Researcher: The surface this minibinder covers spans the N-terminal tail and neighbouring helices of a bacterial addiction module antidote protein of the HigA family.

The target sequence is MLPNTVHPGEFLQDILNDRRITQAQLARHIKVEPGVISLICKGRRGISAVMAKKLARALGTDPELWINLQSTYDLTQADDPDFGRLRA

The starting binder is SRHVLVIVDPDLNVDVYPPNDDEPDKDARASARKVGDIYDVTVEYEGRTFLVRDLYRPPGSPDITFAIRLN

Structure prediction before any mutation:
């Protein structure tokens, strides 16, 4: 079974689609380059704390939503370390 | 495409939010289990079953928050 978690940017694109907001409209409103929004939605760039606050304000979501989606995704996607616990 | 948002609290209660909905779906059935630091979550939504494995809870958050793609 494949993991079903998705990059937070895919979730963002889903919201934009449902509300009929283009990436360009969002970028203009939150005063970022449209390419930044495109990279996030493609899963090529993560959502920073600054971006989380901007998205929350623009879309009426809780900023912790974006932070939690990103951190859960990052932690779950990261490779397991190949070393054990450090001993004192 | 459509996504549900899933939130697992520290007591392993699972809330499933339909696409673009601020309220959890009362009819969704979901469960979570924890083995060590790893969580597995099962979500039943619209007659489909999704098993999401190997989730980690990020430090600084009481909850695990993730999305599932419905297609």
């Amino acid at each position: 079974m494949l993991p079903n978690t998705v990059h937070p940017g895919e979730f963002l694109q889903d919201i934009l689609n449902d509300r009929r907001i283009t990436q360009a409209q969002l970028a203009r409103h939150i005063k970022v380059e449209p390419g930044v929004i495109s990279l996030i939605c493609k899963g090529r760039r993560g959502i920073s704390a600054v971006m989380a606050k901007k998205l929350a304000r623009a879309l009426g979501t809780d900023p912790e939503l974006w932070i939690n989606l990103q951190s859960t995704y990052d932690l779950t996607q990261a490779d397991d370390p190949d070393f054990g616990r450090l001993r004192a | 495409s459509r996504h549900v948002l899933v939130i697992v609290d520290p007591d392993l209660n699972v809330d499933v939010y339909p696409p673009n909905d601020d309220e959890p779906d009362k009819d969704a059935r979901a469960s979570a289990r924890k083995v060590g630091d790893i969580y597995d979550v099962t979500v039943e939504y619209e007659g489909r079953t999704f098993l999401v494995r190997d989730l980690y809870r990020p430090p600084g958050s009481p909850d695990i928050t993730f999305a599932i793609r419905l297609n």

Modeller: All the structures here, and the effect of every sequence change, come from computation rather than measurement.

Researcher: Binder L5 rests on target F11, L65 and L69, while R2 grazes target D14 and A67 grazes the tail, F11 and L69. Would R2->F + L5->F + A67->E be preferred over the start?

Modeller: No, the start is predicted to bind far better. The variant has no reliable pose. A bulky ring or a charge may fit poorly beside target F11, but the causes can't be separated.

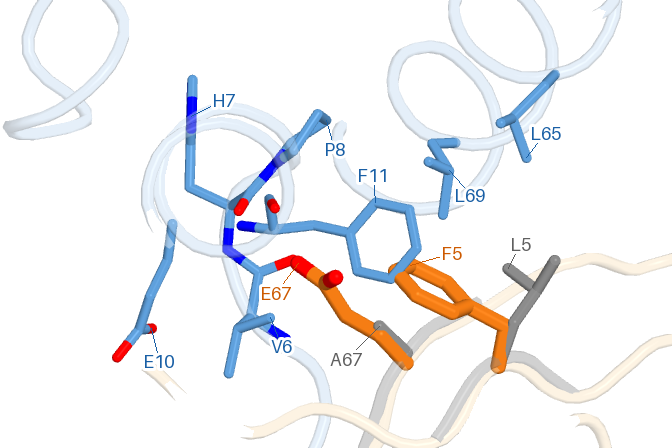
L5->F + A67->E, overlaid on the earlier pose near target F11, L65 and L69, with old side chains gray, new ones orange and target residues blue. In every panel, a dashed line is a polar contact in that particular model; the discussion ignores those that don't recur across predictions.

Researcher: Could V43->I boost binding? This strand residue has no lasting target contact.

Modeller: Yes, binding is predicted to improve, making this the best design so far. I43 also stays off the target, but binder H3 gains a hydrogen bond to target E10, P19 meets target F11, and N20 bonds to target R19. The extra carbon may act indirectly, through the binder's fold.

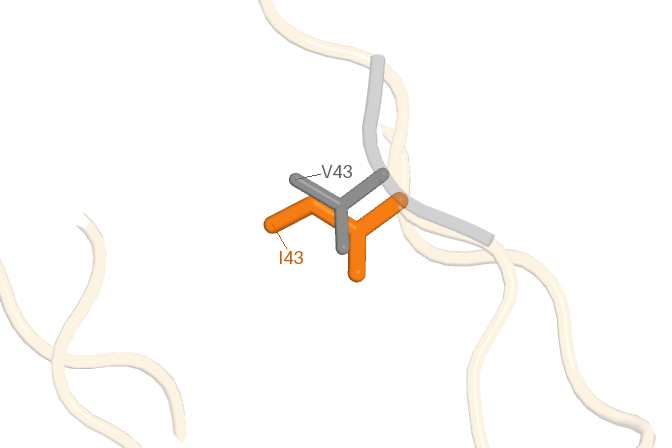
V43->I, with no target residue near enough to draw.

Researcher: Binder H3 lies against target V6 and hydrogen-bonds to E10 and D14. Loop residue Y56 lies on target L75 and bonds to T76 and D80, while P59 brushes L75. Is H3->Y + Y56->N + P59->L a downgrade?

Modeller: Yes, a large predicted downgrade. Y3 keeps the E10 bond but loses the backbone bond to D14. N56 holds only L75, which L59 still just brushes. Losing polar anchors at both ends of the site is a plausible cause.

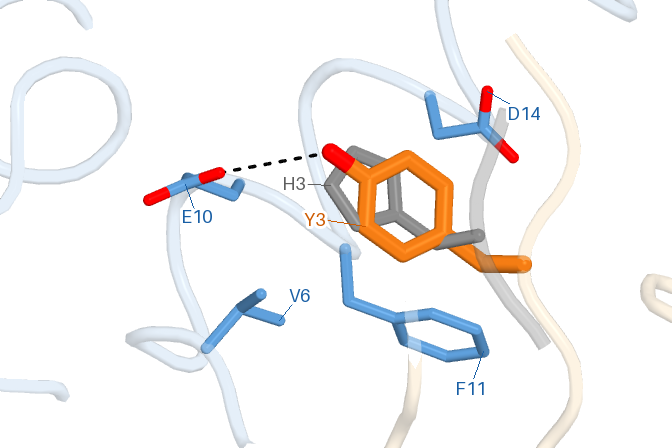
H3->Y beside target V6, E10, F11 and D14.

Researcher: Does P19->V + D25->T + L51->V favour binding or disfavour it? Binder P19, in a loop, sits on target F11 and D14, D25 makes no stable contact, and L51 skims target M1.

Modeller: The prediction strongly favours it, and all three substitutions carry forward. V19 extends its reach to target I15 and D18, T25 stays clear, and V51 skims target N4. Valine's branched, nonpolar side chain plausibly covers the helix better, though nothing isolates its contribution.

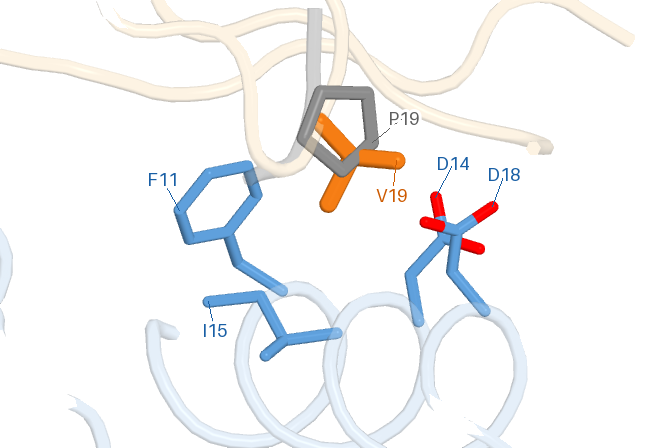
P19->V beside target F11, D14, I15 and D18.

Researcher: Binder A67 now touches target F11 and pairs its backbone with V6, while L5 and Y56 keep their contacts. Does L5->Q + Y56->H + A67->L enhance binding?

Modeller: No, predicted binding falls sharply. Q5 hardly reaches target F11 and L65, and H56 keeps only L75. L67 touches target V6, F11 and L69 but loses the backbone pairing. Polar glutamine probably suits this greasy patch poorly, and leucine may hold the two backbones apart.

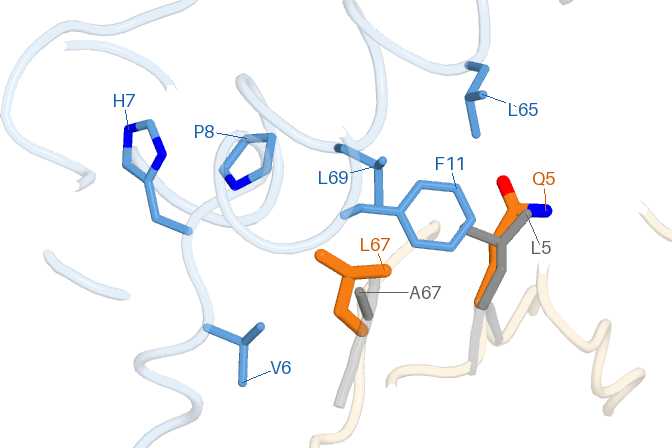
A67->L + L5->Q near target V6, F11, L65 and L69.

Researcher: Would L55->Y be preferred over the best design so far? This loop leucine lightly touches target T5, T72 and T76.

Modeller: No, it is predicted to bind far worse. Y55 only grazes target D80. The binder gains tail contacts, but Y56 leaves target L75 and T76, and P58 leaves S71. The larger ring seems to push the loop off that helix.

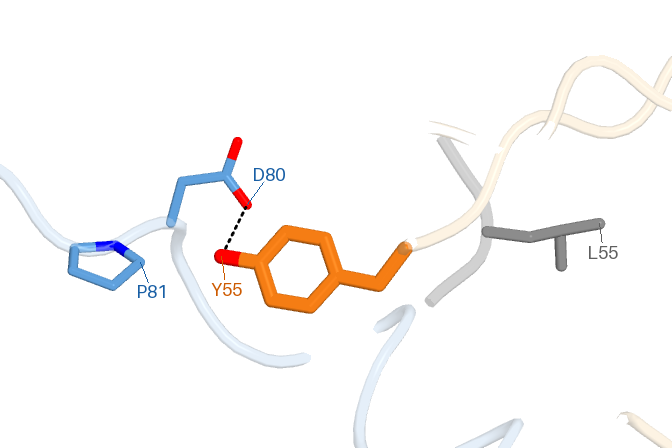
L55->Y near target D80 and P81, with the old binder overlaid on the new pose.

Researcher: Could R29->K + L70->I boost binding? Both are strand positions without persistent target contact.

Modeller: Yes, the prediction improves, and both are kept. Neither new residue engages the target, and binder R2 even loses a backbone bond to target D14. The contacts don't explain this gain.

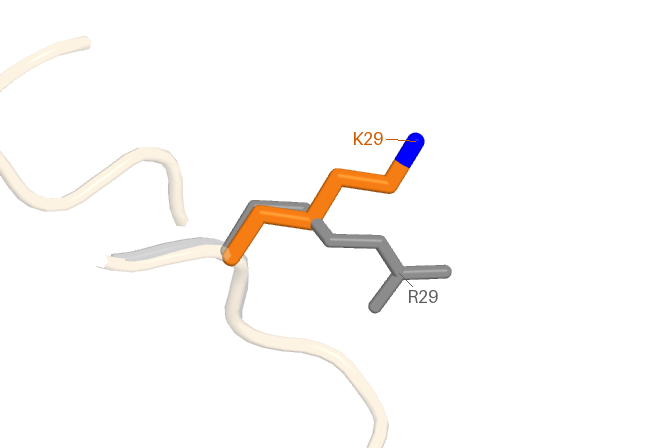
R29->K, with no target residue within drawing range.

Researcher: Is H3->S + V19->Q + F66->V a downgrade? Binder H3 covers target V6, E10, F11 and D14, V19 spans F11, D14, I15 and D18, and F66 leans on T5.

Modeller: Yes, a steep one in the prediction. S3 and Q19 each retain only target D14, while V66 still meets T5. Serine is short and glutamine polar, so lost cover over target F11 is a likely contributor.

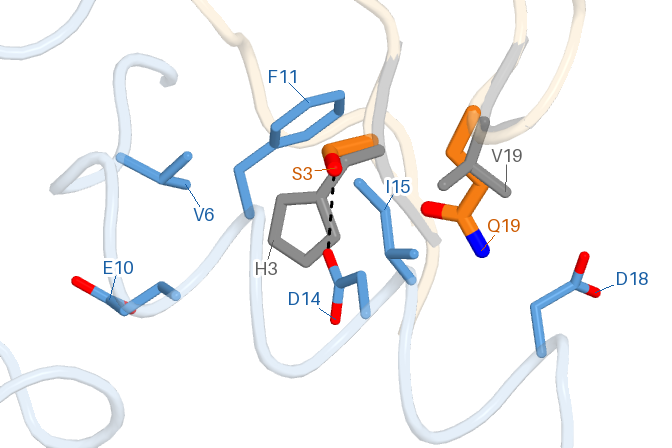
H3->S + V19->Q near target V6, E10, F11, D14, I15 and D18.

Researcher: Does R2->D + V19->H + Y56->L favour binding? Binder R2 skims target D14, V19 covers the F11 helix, and Y56 holds L75, T76 and D80.

Modeller: It is predicted to disfavour it. D2 makes a backbone bond to target D14 but brings like charges together. H19 just brushes target D18, and neighbouring N20 loses its bonds. L56 keeps L75 and T76 but has no hydroxyl for D80. Any of these could contribute.

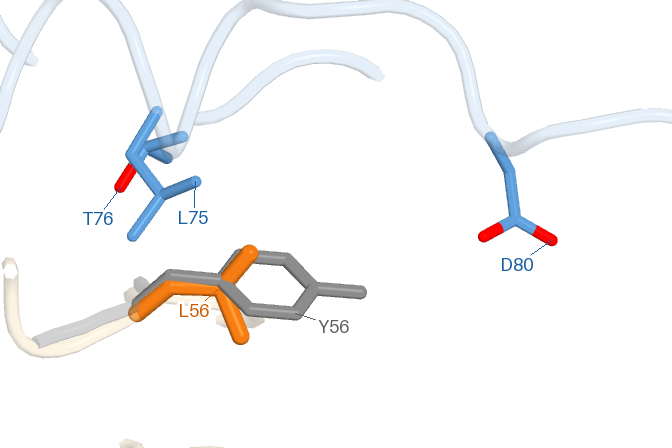
Y56->L beside target L75, T76 and D80.

Researcher: Does R2->V + R57->M enhance binding? These binder arginines only graze target D14 and L75, respectively.

Modeller: No, modelled binding drops greatly. V2 makes a backbone bond to target D14, but M57 has no lasting contact. Binder Y56 loses its bond to target T76, and H3 its bond to E10. Removing two positive charges near acidic surface may matter, as may a shifted loop.

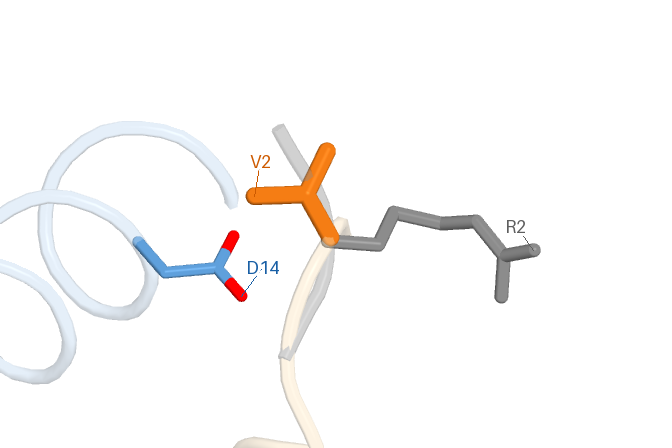
R2->V beside target D14.

Researcher: Would R57->E alone be preferred, given that the arginine only brushes target L75?

Modeller: No, the best design so far is expected to bind better. E57 brushes L75 too, so contacts offer no explanation. With both methionine and glutamate in losing variants, positive charge here may help at a distance.

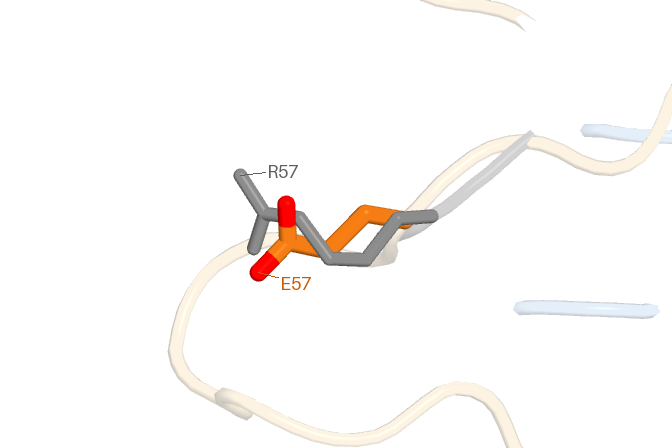
R57->E, with no target residue close enough to show.

Researcher: Binder F50 rests on target P3, and I64 lightly touches T72, both from strands. Could F50->L + I64->D boost binding?

Modeller: No, it likely reduces binding a great deal. D64 hydrogen-bonds to target T72, but L50 only skims N4. Binder I68 and R69 gain tail contacts while Y56 loses target L75 and T76. The binder seems to shift, and the new bonds apparently don't compensate.

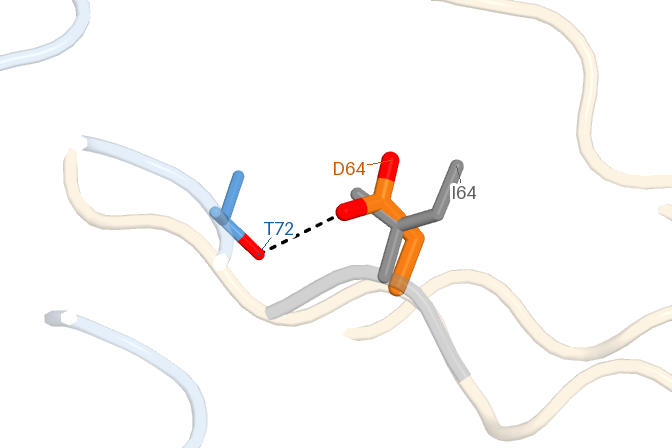
I64->D beside target T72.

Researcher: Is V19->P + D22->P + Y56->R a downgrade? Binder V19 covers target F11, D14, I15 and D18, D22 has no regular partner, and Y56 holds L75, T76 and D80.

Modeller: Yes, a predicted downgrade. R56 keeps L75 and T76 and forms a salt bridge with D80. P19 gives up I15 and D18, and P22 stays off the target. That fits a preference for valine at 19, though the other substitutions may share the cost.

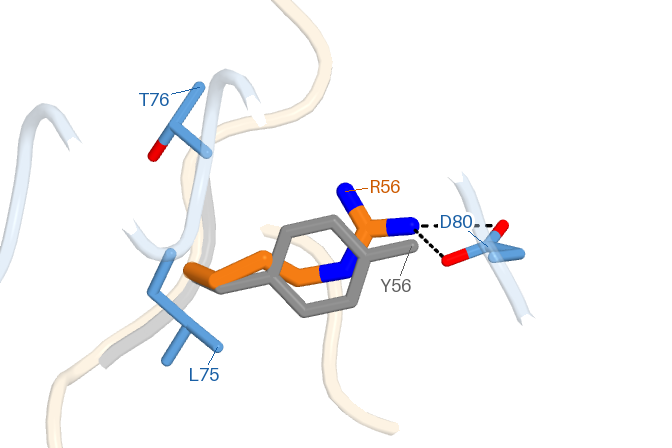
Y56->R beside target L75, T76 and D80.

Researcher: Binder V51 now sits against target L2, and R69 forms a salt bridge with E10. Which way does V51->T + R69->E move binding?

Modeller: The prediction disfavours it. T51 merely grazes target N4 and E69 grazes V6, while binder H3 loses its E10 bond and F11 contact. Swapping an acid's positive partner for another acid probably hurts, as may losing the nonpolar contact with L2.

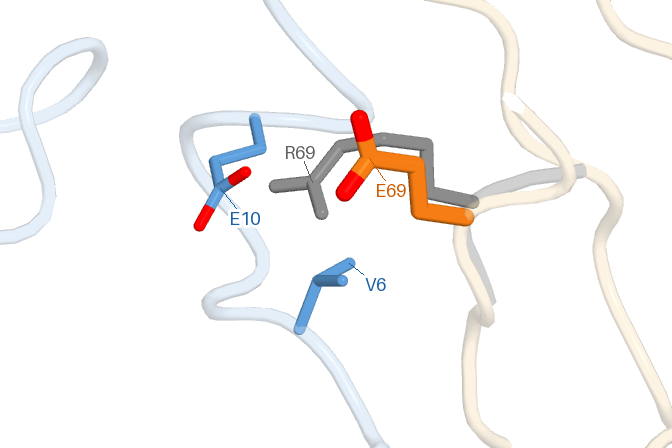
R69->E near target V6 and E10.

Researcher: Does F66->S enhance binding? This strand residue's ring lies on target T5.

Modeller: No, it reduces predicted binding. S66 makes only glancing contact with target T5, L69 and T72, and binder H3 loses its E10 bond. Serine is probably too small to fill the space beside the tail.

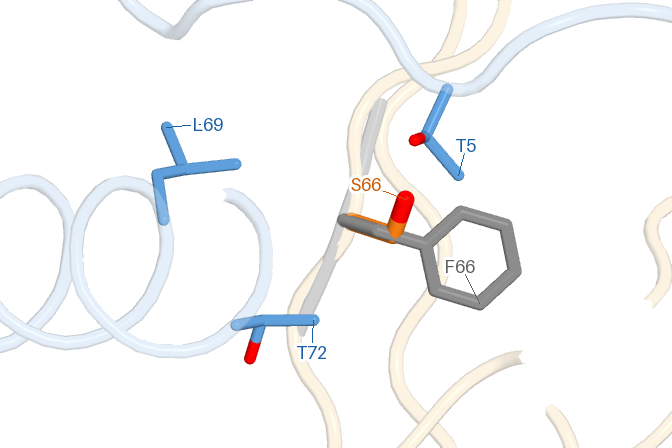
F66->S near target T5, L69 and T72.

Researcher: Would N20->L + S61->K + F66->R be preferred? Binder N20 hydrogen-bonds to target D18 and R19, S61 skims N68, and F66 lies on T5.

Modeller: No, it is predicted to be far worse, with no dependable pose. Leucine's side chain can't make asparagine's hydrogen bonds, and arginine puts charge where a ring sat, but these are only possible reasons.

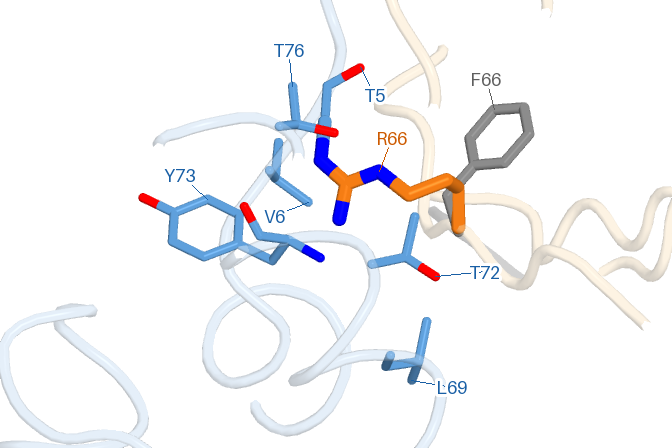
F66->R near target T5, V6, L69, T72, Y73 and T76.

Researcher: Could R2->H boost binding? The binder's arginine barely reaches target D14.

Modeller: No, binding likely stays level, so the arginine remains. H2 makes a backbone bond to target D14, while binder H3 loses its bond to E10. Position 2 apparently needs no arginine, and that E10 bond alone may not be decisive.

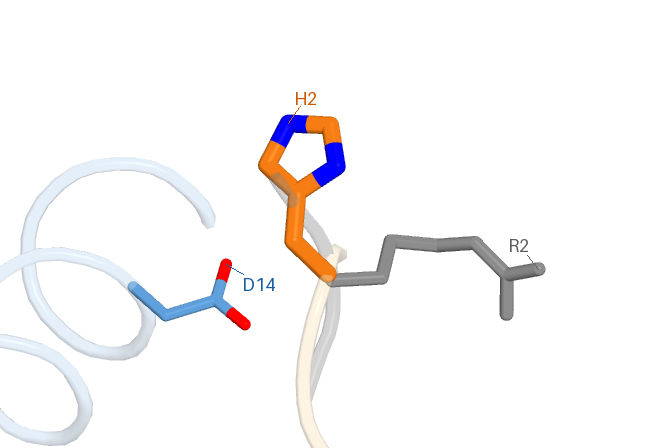
R2->H beside target D14.

Researcher: Which design is best overall?

Modeller: The one carrying P19->V + D25->T + R29->K + V43->I + L51->V + L70->I. It has a confidently modelled interface and is predicted to bind far better than the start.

Its sequence is SRHVLVIVDPDLNVDVYPVNDDEPTKDAKASARKVGDIYDVTIEYEGRTFVVRDLYRPPGSPDITFAIRIN

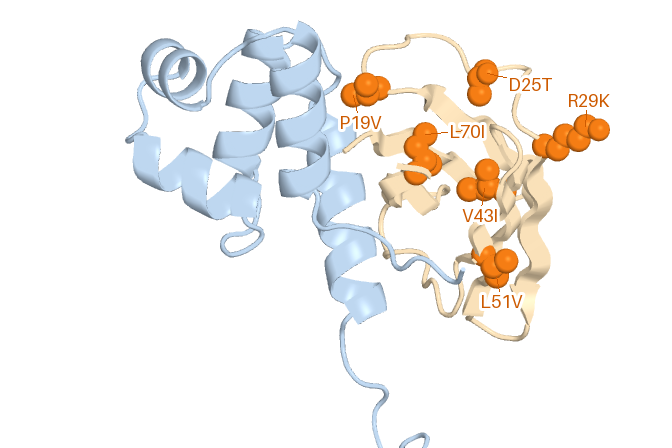
The whole final complex, with the target pale blue, the binder pale orange and side chains that differ from the start as orange spheres.

Researcher: What does this target want from a binder?

Modeller: The predictions favour nonpolar cover over target F11, I15, L65 and L69, supplied by binder L5 and V19, with a small A67 whose backbone pairs with target V6. Around that, they favour polar partners: binder H3 for target E10 and D14, N20 for D18 and R19, and positive R69 for E10.

Along the target's tail, they favour nonpolar side chains at binder 50, 51 and 66, with rings at 50 and 66. On the far helix, binder T65, P58 and Y56 cover the stretch from target N68 to T76, and the tyrosine also reaches D80. Conservative substitutions away from the interface can help too.

Single substitutions argue against tyrosine at 55, an acid at 57 and serine at 66. Less certainly, since they came in combinations, the predictions discourage polar residues at 5 or 19, bulk at 67, an acid at 69, and replacing H3 or Y56.